Designing a minibinder against 5388_t:CDS:1 from Ambispora

A tryptophan in a loop is the most distinctive residue of this site on the Ambispora protein 5388_t:CDS:1. The site also takes in helices and strands that mix nonpolar and acidic side chains. All structures and outcomes here are computed, and none comes from a binding measurement.

Target sequence: MSFRLPYLLPIVTLIHSPTCATSIKALNILKSAKTASLDAFDIDIIDCTQQEVTKDQLVTIAEYLGNDFKQVLKKSSEDINSTVVQEKNTQNRSHEKIGEEFMPKTVDQFVNLVKGNPWSLRPPILVDWNKGHAMAVRQPEKINDFLIDLGYMRK

Starting binder, a helical design of 82 residues: NSEEEEEEARRALEELRRKMEEFRRAVREGDIELAIRIAEEIVRIYEEKKELAKSKEVKREMRPIGLKSELFLKIAARYLSQ

Folding the sequences together gives this model.
């Protein structure tokens, strides 16, 4: 039996939305994985509907994801940034081009977009700040693979 | 002048690195009260000084130290409240 001190456990952060079905499923899978691993890691939750994800956190997440950082943004067809944008999308074809112009190409643009439009961030997002890995969760069942790759779970 | 600010940021980074080593030692020795105090000081220094850093290198070196210390404090508070 492996003994682990609470202060030495690896920590996985879930950027979570309690109103998002995928995020709810991700949290449940993460909790089940913690139990199945015999508490090999601890879970930190950031409720992004109640707390802002900080600039430092956003920069870091984007750095971990590299070219994939756009995956943590909602698609233009799923935009929640602005009622005006959605109204133009139903009435004006140029709204799709505006969405493309809003898609950030740099980390700085990404951070500015999310700070100005917090709802543009697409939870759930898994982050390991210590090992420097992040995952834009689309298929929550893939969380176990992420944890295995980090060494927190056995296959 | 941004040169003077960048020098102050580099001195702060050196101090943060020293405190992170002290923090790791406190954790290793199980002195959680000391670890909390050091982490609080790390966060304070980071938040006070981070905007002085103009180079990407200094920013990238300081940020993980601040984030890890903030996370430790959040987790420690949770355990102490139980």
């Amino acid at each position: 039996m492996s003994f682990r001190l609470p202060y030495l456990l690896p920590i996985v952060t879930l950027i979570h939305s309690p109103t998002c079905a995928t995020s709810i499923k991700a949290l449940n899978i993460l909790k089940s994985a913690k139990t199945a691993s015999l508490d090999a890691f601890d879970i930190d939750i950031i409720d992004c509907t109640q707390q802002e994800v900080t600039k430092d956190q956003l920069v870091t997440i984007a750095e971990y994801l590299g070219n994939d950082f756009k995956q943590v943004l909602k698609k233009s067809s799923e935009d929640i940034n602005s009622t005006v944008v959605q109204e133009k999308n139903t009435q004006n074809r140029s709204h799709e081009k505006i969405g493309e112009e809003f898609m950030p190409k740099t980390v700085d643009q990404f951070v500015n977009l999310v700070k100005g439009n917090p709802w543009s961030l697409r939870p759930p997002i898994l982050v390991d700040w210590n090992k420097g890995h992040a995952m834009a969760v689309r298929q929550p069942e893939k969380i176990n693979d992420f944890l295995i790759d980090l060494g927190y779970m056995r296959k | 002048n941004s040169e003077e600010e960048e020098e102050e940021a580099r001195r702060a980074l050196e101090e943060l690195r020293r405190k992170m080593e002290e923090f790791r030692r406190a954790v290793r020795e199980g002195d959680i009260e000391l670890a909390i105090r050091i982490a609080e000081e790390i966060v304070r220094i980071y938040e006070e000084k981070k905007e002085l850093a103009k180079s990407k290198e200094v920013k990238r070196e300081m940020r993980p130290i601040g984030l890890k210390s903030e996370l430790f404090l959040k987790i420690a508070a949770r355990y102490l409240s139980q």

Each round alters the running best, initially the starting binder. Substitutions always refer to the binder.

1. What follows from V27L+R63H+K74M, when Val27 rests on target Leu8, Arg63 lies against target Asp56 and Val59 and pairs with Glu63, and Lys74 engages target Asp44 and the Ile45 backbone? The design ranks far lower and is dropped. No reliable bound arrangement emerges. Losing positive charges that face an acidic surface is a plausible cause, though no substitution is tested alone.

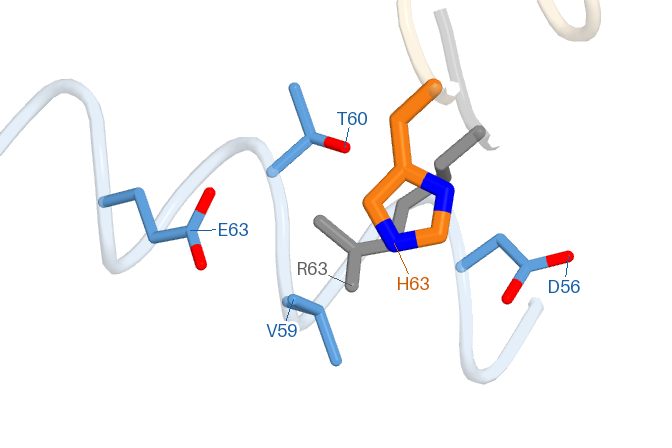
R63H is shown with target Asp56, Val59, Thr60 and Glu63, with the old side chain gray, the new one orange and target residues blue. Dashes in these pictures mark polar contacts in a single prediction; a bond that most other predictions lack is treated as absent in the text.

2. Binder Ile32 touches target Tyr7, Lys50 forms a salt bridge with target Asp56, and Lys68 leans on target Asn130, so how does I32A+K50R+K68E fare? It ranks far lower, and the starting design stays. Each position keeps its partner and Ala32 adds target Leu8, so the contacts do not explain the fall.

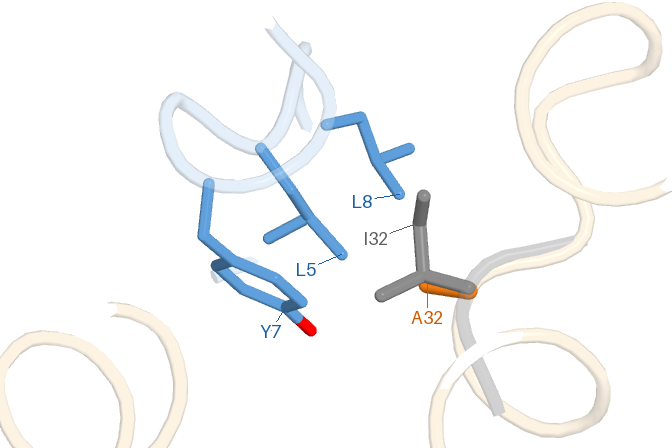
I32A appears beside target Leu5, Tyr7 and Leu8, with the old binder laid onto the new pose.

3. What does A76F do at a position in the third helix with no lasting target contact? The rank is about the same, and the substitution is not kept. Phe76 only grazes target Tyr7, probably too lightly to matter.

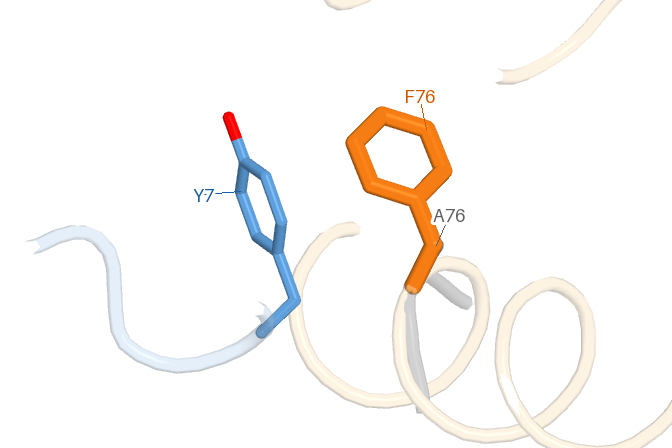
A76F is shown with target Tyr7.

4. How does K74R+I75Y turn out, given that Lys74 meets target Asp44 and the Ile45 backbone while Ile75 sits on target Ile11? The pair ranks far lower and is discarded. Arg74 keeps the Asp44 salt bridge but loses the packing and the backbone hydrogen bond. Tyr75 lies on target Asp42 instead of Ile11, and binder Arg78 and Tyr79 lose their bonds to Asp42. The larger side chains may crowd this polar network.

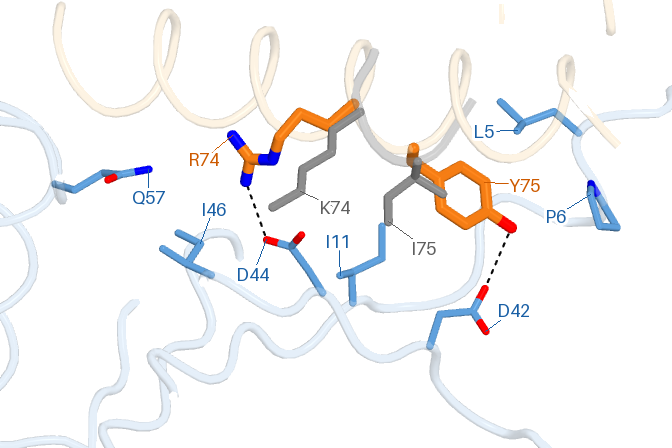
K74R+I75Y is shown with target Leu5, Pro6, Ile11, Asp42, Asp44, Ile46 and Gln57.

5. Binder Pro64 has no regular partner on the target, so what comes of P64R? It ranks higher and becomes the running best. Arg64 brushes target Trp129 and Asn130, binder Arg63 gains a hydrogen bond to target Thr60, and binder Lys68 stops resting on Asn130. With so little direct contact, the benefit may come from removing a proline, which tends to disrupt helices.

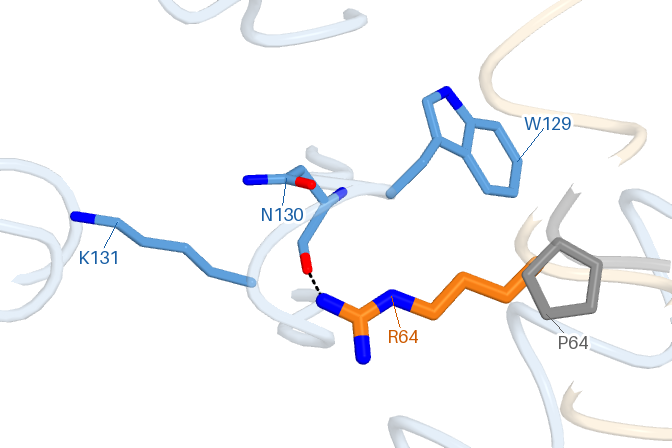
P64R appears with target Trp129, Asn130 and Lys131.

6. What happens with V27A+R60L+L67A, where Val27 contacts target Leu8, Arg60 skims target Glu63, and Leu67 nestles against target Asp56, Thr60 and Trp129? This variant ranks far lower and is set aside. It cannot be placed on the target with confidence. Shortening Leu67 probably removes central packing, but the other substitutions may contribute.

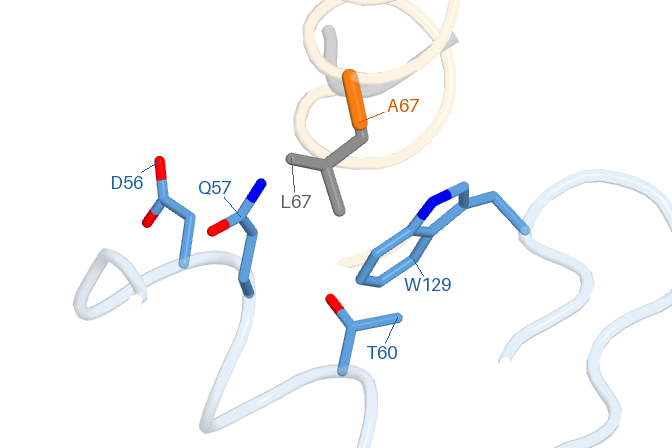
L67A is shown with target Asp56, Gln57, Thr60 and Trp129.

7. With Val27 on target Leu8, and Tyr46 touching and hydrogen-bonding to target Asp56, where does V27A+Y46R land? It ranks higher, and both substitutions carry forward. Ala27 makes a backbone hydrogen bond to target Tyr7, which binder Ile75 now also touches. Arg46 takes over the Asp56 salt bridge from binder Lys50. A closer approach to Tyr7 or the new charge pair could account for the gain.

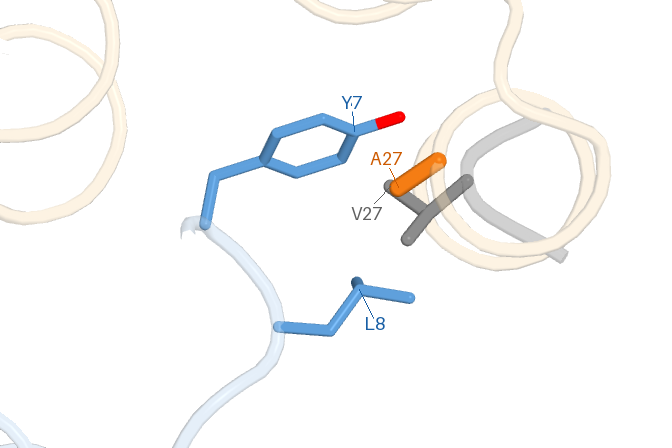
V27A is shown beside target Tyr7 and Leu8.

8. What is the effect of R64S+R78Y, when Arg64 lightly meets target Trp129 and Asn130, and Arg78 bonds to target Asp42 and the Ile43 backbone? The result ranks far lower and is not kept. Neither new residue holds a steady contact, the binder shifts, and its Ile75 leaves target Ile11. Arg78 had more to lose, making its replacement the likelier cause.

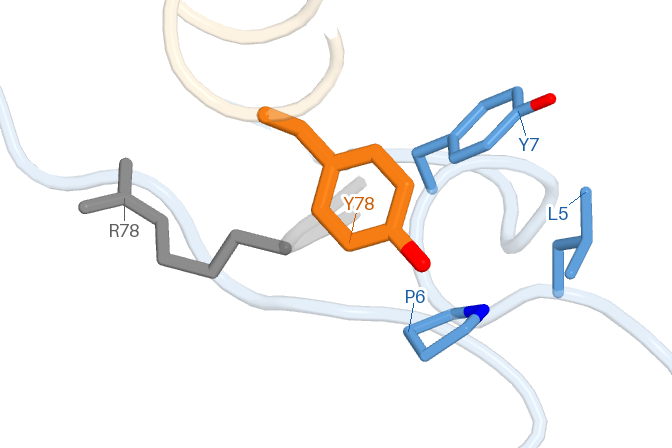
R78Y appears with target Leu5, Pro6 and Tyr7, with the old binder laid onto the new pose.

9. Binder Arg46 pairs with target Asp56 and Ile75 rests on target Tyr7 and Ile11, so how does R46Q+I75F compare? It ranks lower, leaving the running best in place. Gln46 hardly reaches Asp56, though binder Lys50 resumes that salt bridge. Phe75 spreads over target Ile11, Asp42 and Asp44, while binder Ala27 and Ile32 lose their hold on Tyr7. The ring may be too bulky here.

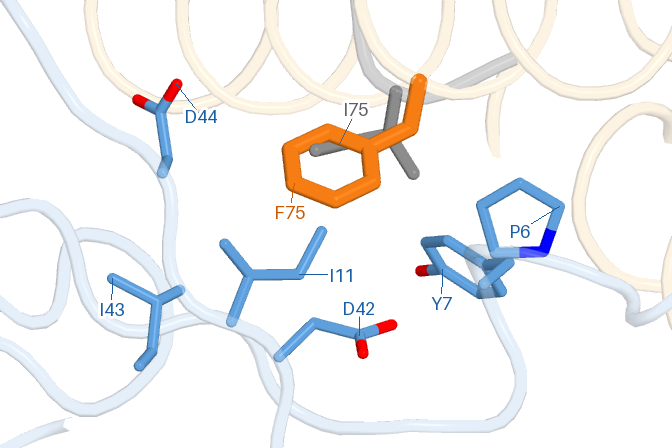
I75F is shown with target Pro6, Tyr7, Ile11, Asp42, Ile43 and Asp44.

10. What does R78Y do alone, replacing the arginine that pairs with target Asp42 and hydrogen-bonds to the Ile43 backbone? The design ranks far lower, so Arg78 stays. Tyr78 finds no lasting partner, and binder Ala27 and Ile32 lose contacts with target Tyr7. This strand appears to need arginine's charge and reach, and R78Y could by itself explain round 8.

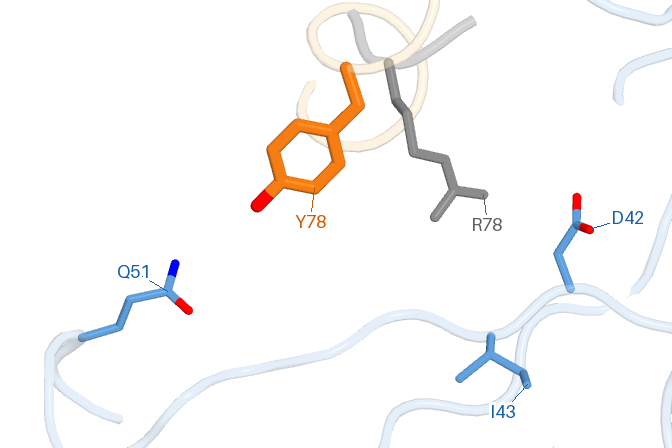
R78Y is shown with target Asp42, Ile43 and Gln51.

11. How does I75K fare in place of the isoleucine lying on target Tyr7 and Ile11? It ranks lower and is dropped. Lys75 keeps both partners and adds a salt bridge to target Asp42 and a hydrogen bond to the target Pro6 backbone, but binder Arg78 loses its bond to target Ile43. That loss, or the cost of partly burying a charge, may outweigh the additions.

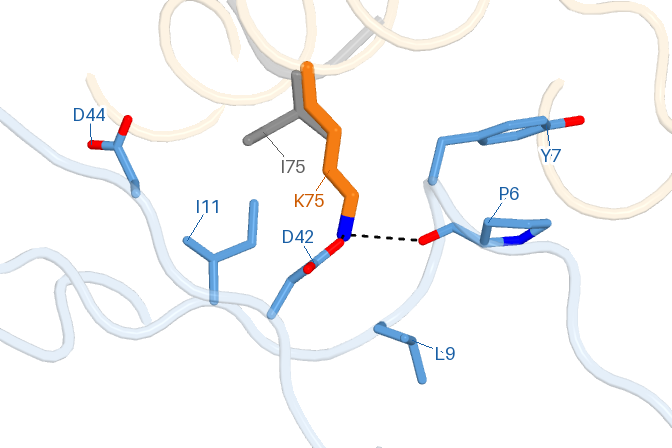
I75K appears with target Pro6, Tyr7, Leu9, Ile11, Asp42 and Asp44.

12. What comes of I32L+R46Y+K68L, when Ile32 touches target Tyr7, Arg46 pairs with target Asp56, and Lys68 rests on and hydrogen-bonds to target Asn130? The combination ranks higher and is the new running best. Leu32 stays on Tyr7, binder Tyr46 and Lys50 again share Asp56, and Leu68 covers target Trp129 and Asn130. Binder Arg64 and Tyr79 gain hydrogen bonds to target Asn130 and Asp42, respectively. Leucine against tryptophan is a plausible benefit, though it is not isolated.

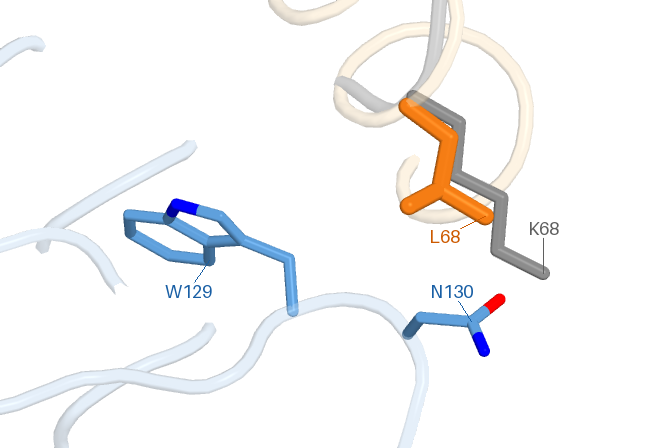
K68L is shown with target Trp129 and Asn130.

13. Where does R28L+F72W+I75Y place, given that Arg28 grazes target Leu5 and Leu8, Phe72 lies on target Tyr7, and Ile75 lies on target Ile11? It ranks lower and is not adopted. Leu28 settles against both leucines, Trp72 hydrogen-bonds to the Tyr7 backbone, and Tyr75 trades Ile11 for bonds to target Asp44 and the Ile45 backbone. Binder Arg78 and Tyr79 lose hydrogen bonds, again suggesting that a ring at position 75 disturbs its neighbors.

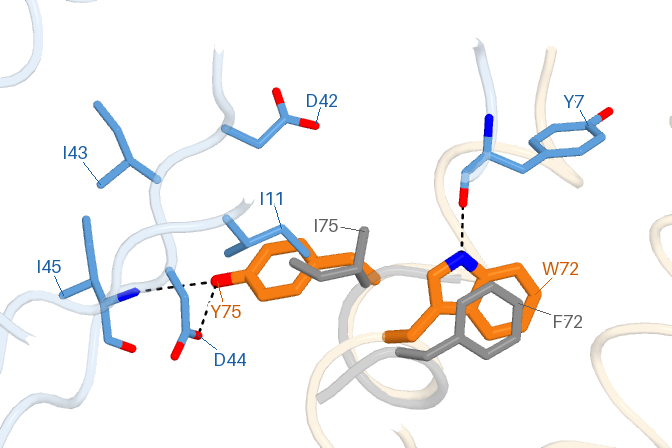
F72W+I75Y is shown with target Tyr7, Ile11, Asp42, Ile43, Asp44 and Ile45.

14. Binder Leu68 sits against target Trp129 and Asn130, so what does L68Y bring? The variant ranks far lower, and leucine remains. Tyr68 makes no consistent contact, and binder Arg64 loses a hydrogen bond to Asn130. The large, rigid ring probably cannot fit where leucine does.

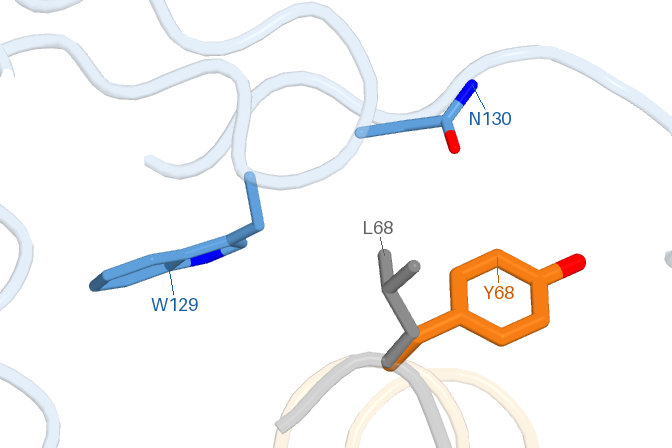
L68Y appears beside target Trp129 and Asn130.

15. How does A27V+K50I+L68K turn out, with Ala27 skimming target Leu5, Tyr7 and Leu8, Lys50 paired with target Asp56, and Leu68 on target Trp129 and Asn130? It ranks far lower and is discarded. Val27 rests on Leu8, but Ile50 scarcely meets Asp56 and Lys68 only brushes Asn130. Binder Arg63 and Arg64 also lose hydrogen bonds. The lost salt bridge and tryptophan packing may both contribute.

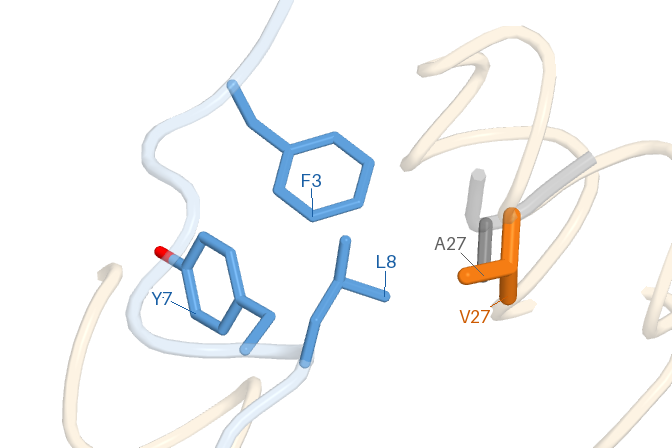
A27V is shown with target Phe3, Tyr7 and Leu8.

16. What does L34I change at a position in the second helix with no stable target contact? The design ranks about level with the running best, which is retained. Ile34 has no partner either, as might be expected of a conservative swap away from the interface.

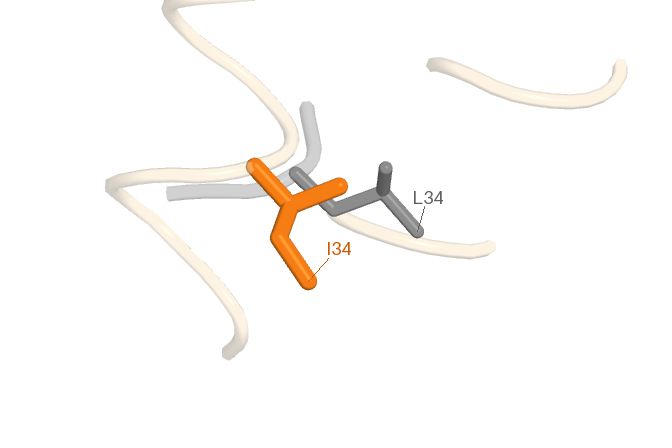
L34I is shown with no target residue near enough to draw.

17. What follows from Y46F+R63K+L67A, when Tyr46 hydrogen-bonds to target Asp56, Arg63 engages target Asp56, Val59, Thr60 and Glu63, and Leu67 contacts target Asp56, Thr60 and Trp129? The design ranks far lower and is dropped. No dependable binding position is found. Round 6 shares both L67A and this result, which points toward Leu67 without isolating it.

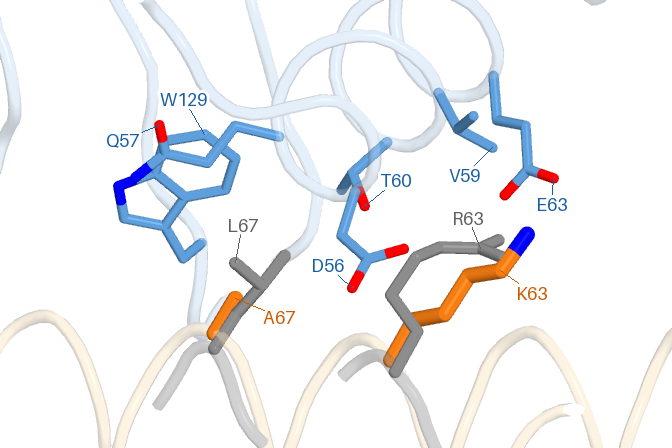
R63K+L67A is shown with target Asp56, Gln57, Val59, Thr60, Glu63 and Trp129.

The overall best comes from round 12 and differs from the start by V27A+I32L+P64R+K68L, position 46 having returned to tyrosine. It ranks far higher than the starting design, and its interface is predicted with confidence.

Final sequence: NSEEEEEEARRALEELRRKMEEFRRAAREGDLELAIRIAEEIVRIYEEKKELAKSKEVKREMRRIGLLSELFLKIAARYLSQ

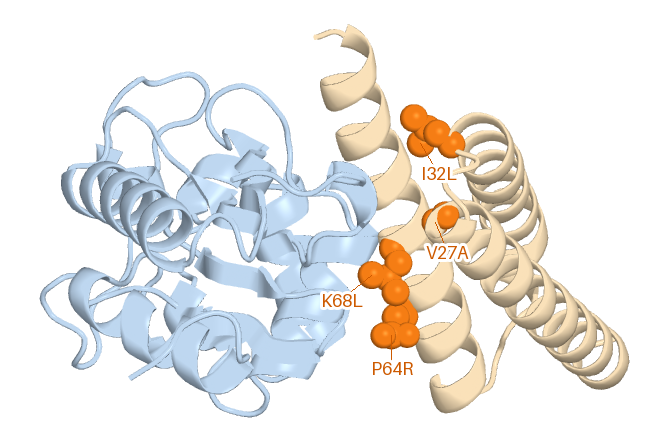
The whole final complex shows the target in pale blue and the binder in pale orange, with side chains that differ from the start as orange spheres.

The predictions favor a binder whose third helix presents a nonpolar stripe bordered by positive charges. Binder Leu67 and Leu68 meet target Trp129, Leu71 and Ile75 cover target Ile11, and Phe72 and Tyr79 join Leu32 around target Tyr7. Medium-sized aliphatic side chains fare best among those tried at binder positions 68 and 75.

For the acidic residues, the favored design pairs binder Arg78 with target Asp42, Lys74 with target Asp44, Arg60 and Arg63 with target Glu63, and Tyr46 and Lys50 with target Asp56. Of these, only Arg78 is tested alone. Arginine is preferred to proline at binder position 64, while support for Ala27 comes only from combined substitutions.

The predictions argue against tyrosine at binder positions 68 and 78 and lysine at 75. Less directly, they discourage rings at 75, shortening Leu67, and stripping positive charge from the interface. Added contacts are not expected to strengthen binding when they displace those already made along the target strand from Asp42 to Ile45.